User: What is the target, and where does the binder sit?

Expert: It is a bacterial protein containing a DUF6985 domain. The binder, a nanobody, sits across strands, loops and a helical stretch that mix hydrophobic and charged side chains. Structures and binding outcomes here are all predictions, so experiments could disagree.

User: Here is the target: MKMNRKINDSIFGEMEYKFGWFKKEILNLWGNEYEVIIKALTYNENNITEAQRDSYLKLKNNINEISDKSLDFLKDYIVKNYKEKIERKEIFKLVFPKMILFKQNGDFGILCDTSLDEENGFVIIISPKYEVGIQDIFL

And the starting nanobody, numbered sequentially rather than by an antibody scheme: QVQLVESGGGLVRTGGSLRLSCAASGSIRRADLWKWYRQAPGLQREWIATITARGNVDYASSVEGRFTGSRENEETVYLYLNNLEPEDTAVYYCEVARLARMESYWGQGTQVTVSS

Here is the predicted structure of the unmutated complex.
Amino acid sequence: MKMNRKINDSIFGEMEYKFGWFKKEILNLWGNEYEVIIKALTYNENNITEAQRDSYLKLKNNINEISDKSLDFLKDYIVKNYKEKIERKEIFKLVFPKMILFKQNGDFGILCDTSLDEENGFVIIISPKYEVGIQDIFL
Amino acid sequence: QVQLVESGGGLVRTGGSLRLSCAASGSIRRADLWKWYRQAPGLQREWIATITARGNVDYASSVEGRFTGSRENEETVYLYLNNLEPEDTAVYYCEVARLARMESYWGQGTQVTVSS
């Protein structure tokens, strides 16, 4: 497999292959701009699925709602699991979106680094339902 | 540095079985996915199986029912090869990935040779 394989997908646009198809994109989340990796996960090299394409459009068409809800769920998770009351504006100092991961069935979530759990990181699952946890719950 | 070491390959007769292992050394603390591949001489590398952190396994249709993948722990996965045929002769590789960091690591491979 060539490390530099590229495709031009009808919905995702230009992507490269590295453990799935990926590209970089700037997204507005939580009042900030983040450069994130958009990743369509594949278990072999060949297929972005229609479910993944549909979910990417859902992300793009609903980015404001997703941004607001993901932040609310993240705040609730932190309060419950770290016993700290944190204002919304303080969350982005602790949690950093790095990747939007799209699974073959169209489920997707925001993978984040965090100083609260550097080993495991967080995921904010958007589909099938909003849920926050360590990244392993989505993988 | 992280190294992956495949082992368990060898020479077996048609119909035989082998257990391959892929073990991480060094500082891999948490991996998200393991994949098994094989490459016969002159052919492209072929995906065989993917093992998730939770231990779920997906297989290529060419090996489903004959090969079984499993996760032993955070650092080691196995691939059980059953009912081997000469066409299964190849170097078998594993790859491990940490998806959010865009990191992956490959082993050097272990040779499986299936004789008549």

For the first trial, do R to D at position 29 and S to M at 104 give a gain, loss or wash?

Expert: A predicted loss. The binder's R29, in CDR1, forms a salt bridge with target E119, which aspartate would probably repel. S104, in CDR3, rests against target F19. The variant has no reliable pose, so the cause stays uncertain.

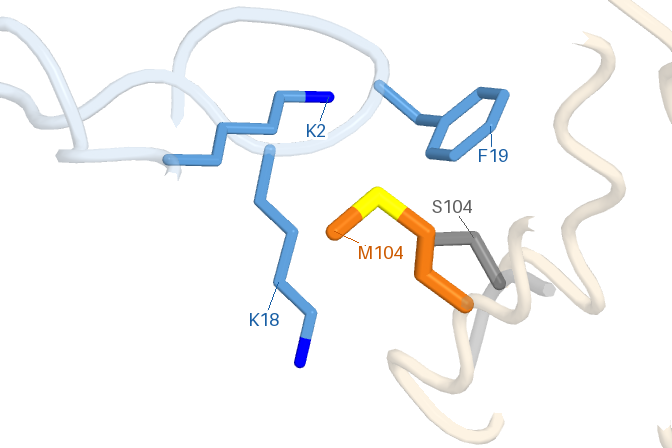
S to M at position 104 near target K18 and F19, with old side chains gray, new ones orange and target residues blue. In every panel, a dashed line is a polar contact in that particular model; the text follows the consensus of the predictions, so the two can differ.

User: Do R to K at position 101 and S to R at 104 improve on the working design?

Expert: No, they are a large predicted step backward, with no dependable placement. Binder R101 only grazes target E118, and lysine keeps its charge. Arginine at 104 might crowd target F19, though neither edit is isolated.

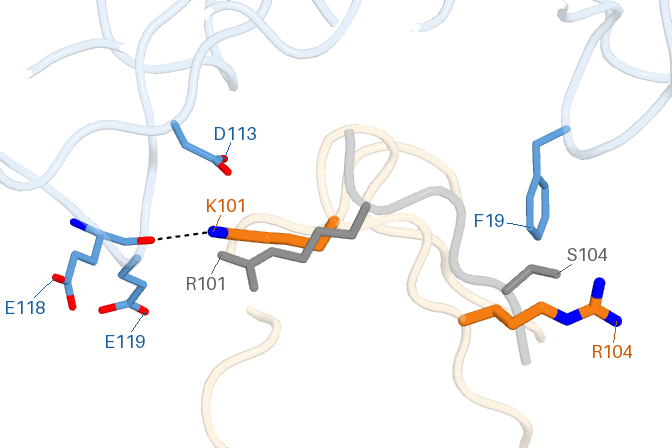
R to K at position 101 and S to R at 104, near target F19, D113 and E118.

User: Are R to K at position 30, T to S at 50, E to D at 95 and R to P at 101 favorable?

Expert: They are predicted to be very unfavorable, leaving the pose unresolved. Binder R30 engages target N120 and D136, and lysine offers fewer hydrogen-bond donors. Shortening binder T50 and E95 may weaken packing on target Y43 and F19, respectively, while proline constrains CDR3.

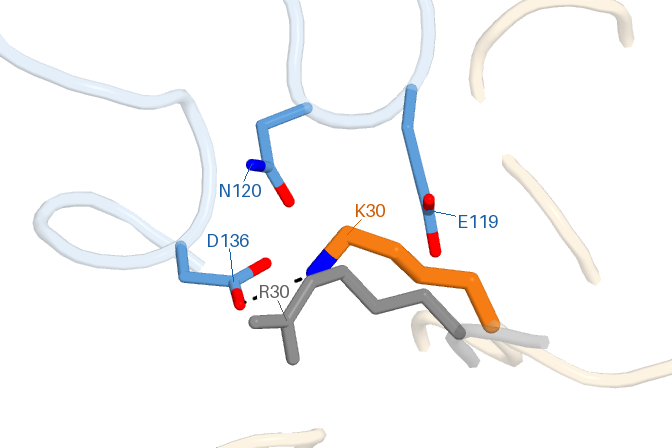
R to K at position 30, near target E119, N120 and D136.

User: Predict the consequence of R to K at position 54, E to Y at 95, A to I at 97 and M to F at 102.

Expert: Probably weaker engagement. Binder M102 nestles among target K18, F22, I37 and K39, where a rigid ring may fit poorly. Positions 95 and 97 both add bulk beside target F19, while R54 has little contact to lose. No trustworthy pose confirms any crowding.

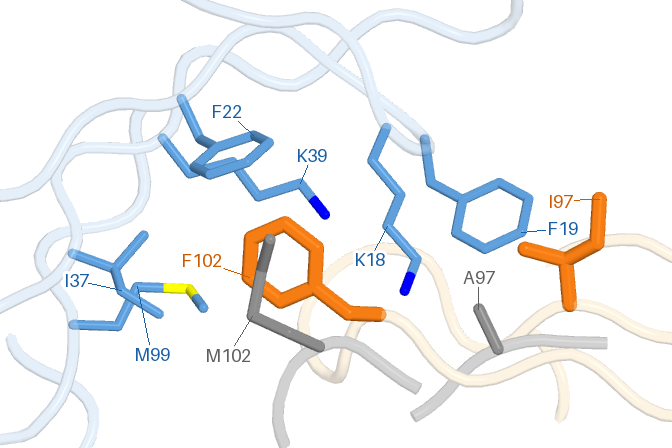
M to F at position 102 and A to I at 97, near target F19, F22, I37 and K39.

User: How do L to W at position 99 and S to Y at 104 change binding?

Expert: They sharply erode predicted binding. Binder L99 lies against target F19 and L41, and S104 also meets F19. These rings may be too large together, although the variant's placement is too uncertain to tell.

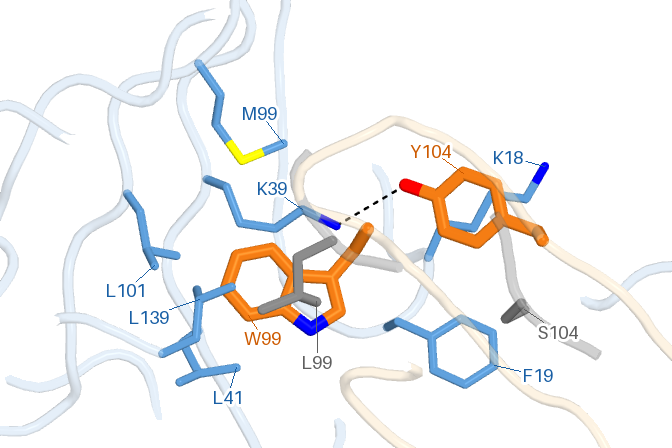
L to W at position 99 and S to Y at 104, near target F19 and L41.

User: Imagine L to E at position 33, E to N at 95, R to Q at 98 and L to V at 99. How does affinity compare?

Expert: Predicted affinity is lower, with no settled pose. Glutamate puts a charge where binder L33 covers target Y43, and valine may fall short of target F19 and L41. The other edits remove charges near target F19 and E119.

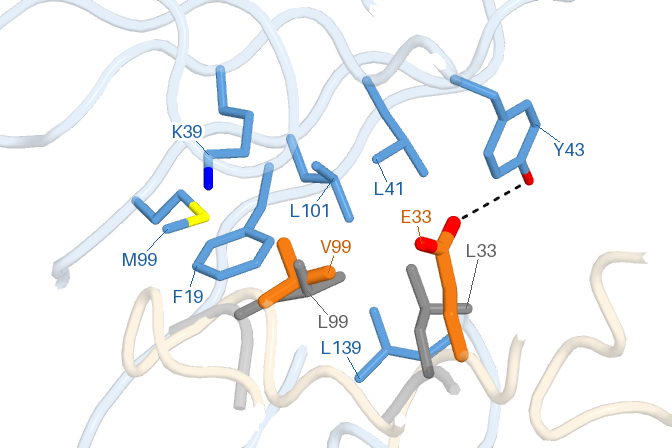
L to V at position 99 and L to E at 33, near target F19, L41 and Y43.

User: D to N at position 32: gain, loss or wash?

Expert: A predicted wash, so the working design stays. Asparagine still touches target L139 and removes a negative charge near target D136. But binder R30 loses its contacts with N120 and D136, perhaps cancelling that relief.

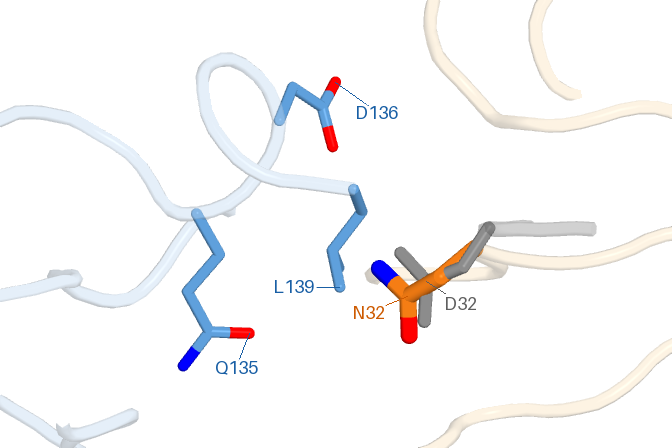
D to N at position 32, near target D136 and L139.

User: Are R to F at position 30, L to S at 33, E to D at 95 and S to G at 104 an improvement?

Expert: No, the prediction is far worse and offers no firm pose. Phenylalanine cannot replace binder R30's salt bridge to target D136, and the smaller side chains presumably cover less of target Y43 and F19.

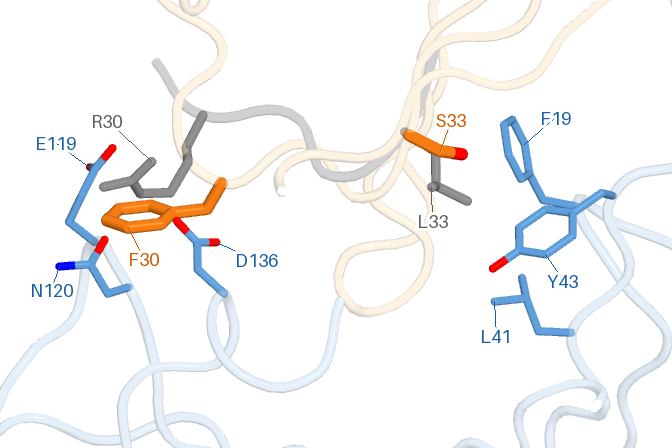
R to F at position 30 and L to S at 33, laid onto the earlier design's pose near target Y43, N120 and D136.

User: Is A to P at position 53 favorable?

Expert: Yes, it is predicted to be favorable and becomes the working design. This CDR2 alanine has no consistent contact, whereas proline packs against target Y43 and may stiffen the loop. Binder R29 also gains hydrogen bonds to target N120 and the E119 backbone, while R30 releases N120 and D136.

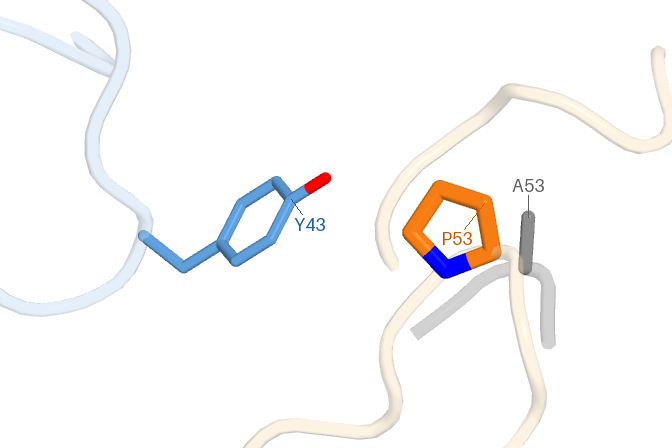
A to P at position 53 beside target Y43, with the old binder laid onto the new pose.

User: What should follow from S to I at position 27, R to I at 29 and L to D at 99?

Expert: Probably much weaker engagement, with no credible pose. Isoleucines cannot reproduce the polar bonds from the side chains of binder S27 and R29 around target E119, N120 and D136. Aspartate may also be costly beside hydrophobic target F19 and L41.

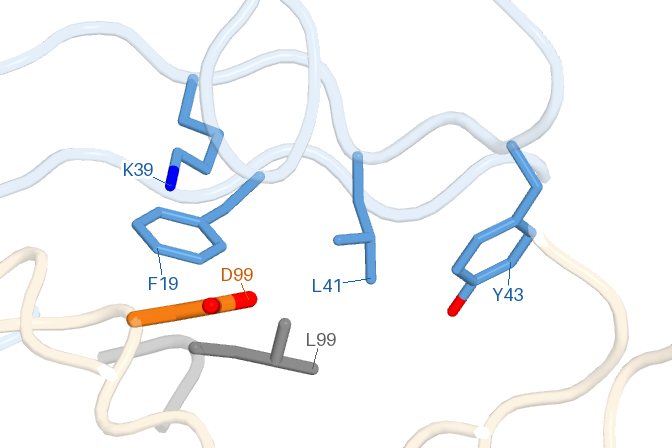
L to D at position 99, near target F19, K39 and L41.

User: What do R to F at position 29, D to E at 58 and L to F at 99 do to binding?

Expert: They greatly reduce predicted binding and leave the placement unclear. Binder R29's salt bridge to target D136 cannot survive, and lengthening D58 may disturb its hydrogen bond to target N44. A ring at 99 could also crowd target L41.

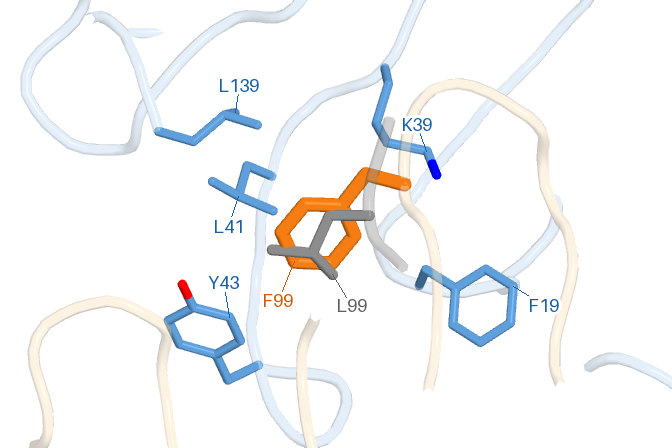
L to F at position 99, near target F19, L41 and L139.

User: How would affinity compare with R to S at position 29, T to Q at 52, P to T at 53 and D to E at 58?

Expert: It is predicted to be lower. Binder S29 only brushes target E119, T53 loses proline's contact with target Y43, and E58 drops the hydrogen bond to N44. Binder Q52 gains a hydrogen bond to Y43 and R30 regains target D136, but apparently these do not compensate.

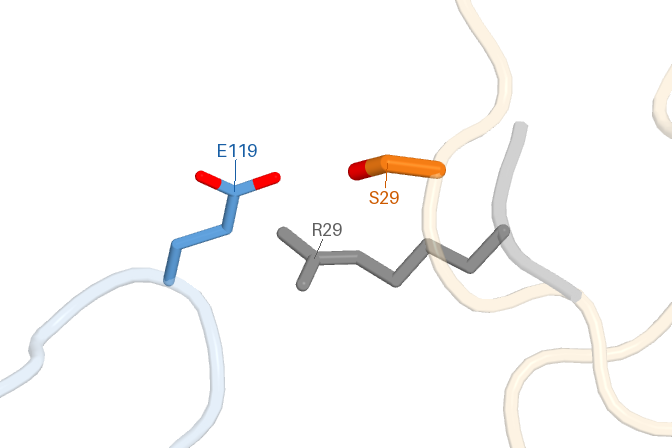
R to S at position 29 near target E119, with the old binder laid onto the new pose.

User: D to Y at position 58, L to I at 99 and A to V at 100: gain, loss or wash?

Expert: A predicted gain, and all three carry forward. Binder Y58 trades the bond to target N44 for packing on Y43. As the pose shifts, binder I99 leaves target F19 and meets target K39, L41, M99 and L139. V100 packs against target K98 and L111, where alanine makes only glancing contact. Binder R29 loses its hydrogen bonds, while R30 engages target E119 and D136. Broader hydrophobic contact plausibly explains the combined gain.

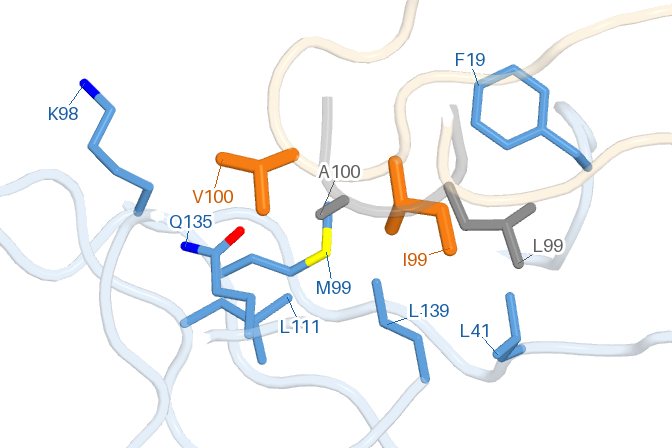
L to I at position 99 and A to V at 100, near target L41, K98, M99 and L111.

User: Do T to Q at position 52, Y to H at 58, R to I at 98 and V to A at 100 improve things?

Expert: No, they are a predicted step backward. Binder Q52 and H58 both touch target Y43, and position 98 stays peripheral. Alanine at 100 gives up the packing on target K98 and L111, a plausible cost, although binder R30, P53 and R54 also lose contacts.

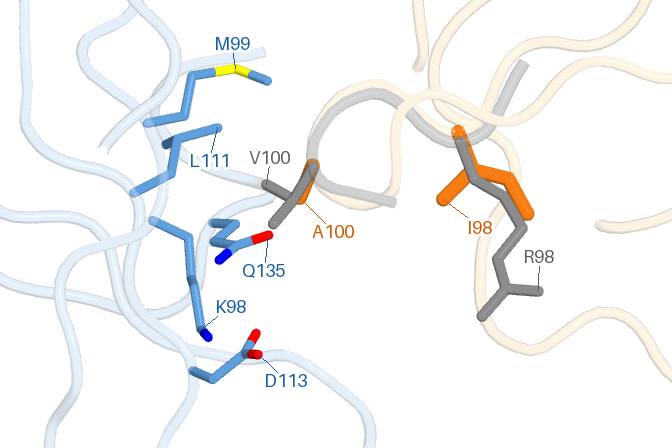
V to A at position 100 and R to I at 98, near target K98, M99 and L111.

User: Are L to F at position 33 and A to V at 97 favorable?

Expert: Yes, the prediction favors them, and both join the working design. Binder F33 keeps leucine's contact with target Y43 and also reaches L41 and L139, suggesting that the ring bridges these hydrophobic surfaces. V97 stays against target F19, while binder T52 leaves Y43. The pair shares the credit.

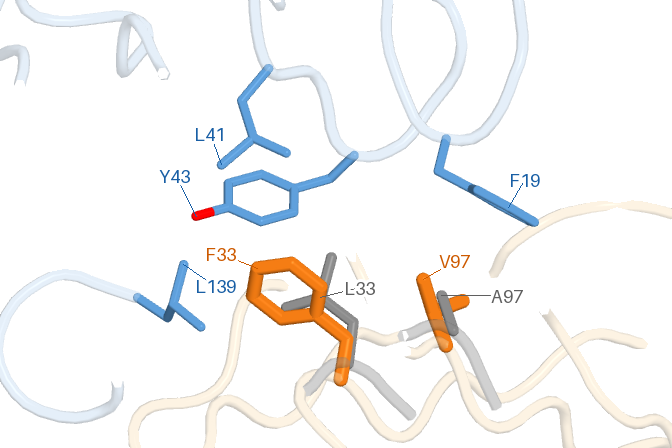
L to F at position 33 and A to V at 97, near target F19, L41, Y43 and L139.

User: Predict the effect of Y to G at position 58, V to A at 97, I to R at 99 and E to Q at 103.

Expert: Probably far weaker engagement, without a convincing pose. Glycine and alanine remove bulk facing target Y43 and F19. Arginine brings positive charge beside target K39 and the hydrophobic M99 and L139, a likely mismatch. Binder E103 has only marginal contact to lose.

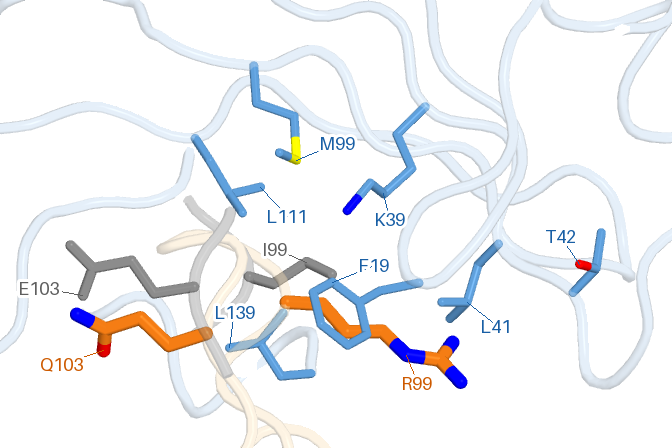
I to R at position 99 and E to Q at 103, near target F19, K39, M99 and L139.

User: How do R to Y at position 29, A to I at 31, R to F at 98 and M to Q at 102 change binding?

Expert: They boost predicted binding, and all are kept. Binder Q102 gives up methionine's packing on target F22 and M99, but retains K18 and I37 and hydrogen-bonds to K39. Binder R30 adds a backbone hydrogen bond with target E119. Y29 merely skims the target, and I31 and F98 make no consistent contact, so contacts do not explain their roles.

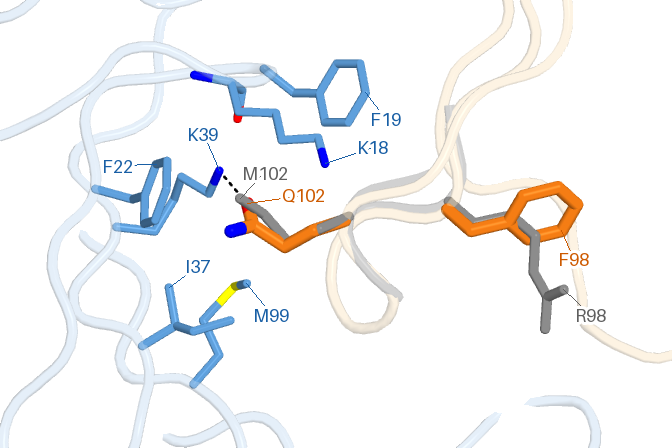
M to Q at position 102 and R to F at 98, with target K18, F22, I37 and K39.

User: Which design is best overall, and what does this target want?

Expert: The best is that one, predicted to be far better than the start, with a confidently modelled interface: QVQLVESGGGLVRTGGSLRLSCAASGSIYRIDFWKWYRQAPGLQREWIATITPRGNVYYASSVEGRFTGSRENEETVYLYLNNLEPEDTAVYYCEVVFIVRQESYWGQGTQVTVSS

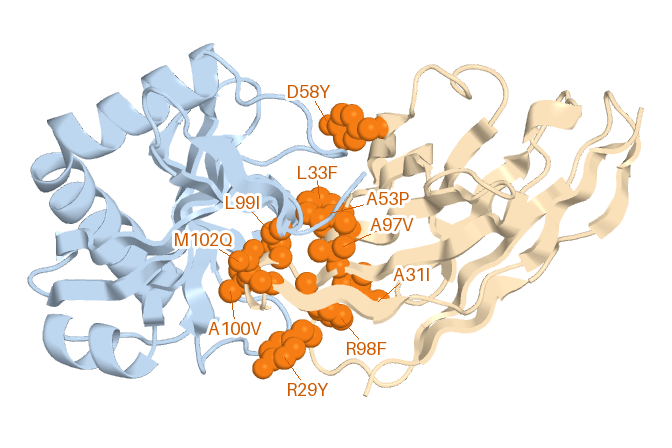
The final complex, with the target pale blue, the binder pale orange and changed side chains as orange spheres.

The predictions favor hydrophobic coverage of target Y43, L41 and L139, shared among binder F33, W47, Y58 and P53. Only the proline's benefit is isolated. In CDR3, they favor compact branched side chains: binder V97 on target F19, I99 against target M99, and V100 against target L111.

Around this core, the favored design pairs binder R30 and R54 with target D136, binder R101 with target D113, and binder Q102 with target K39.

The predictions argue against charges or large rings at binder position 99, small or charged residues at 33, shrinking 100, and replacing R30 or S104. Those edits all come in groups, so each warning is an inference.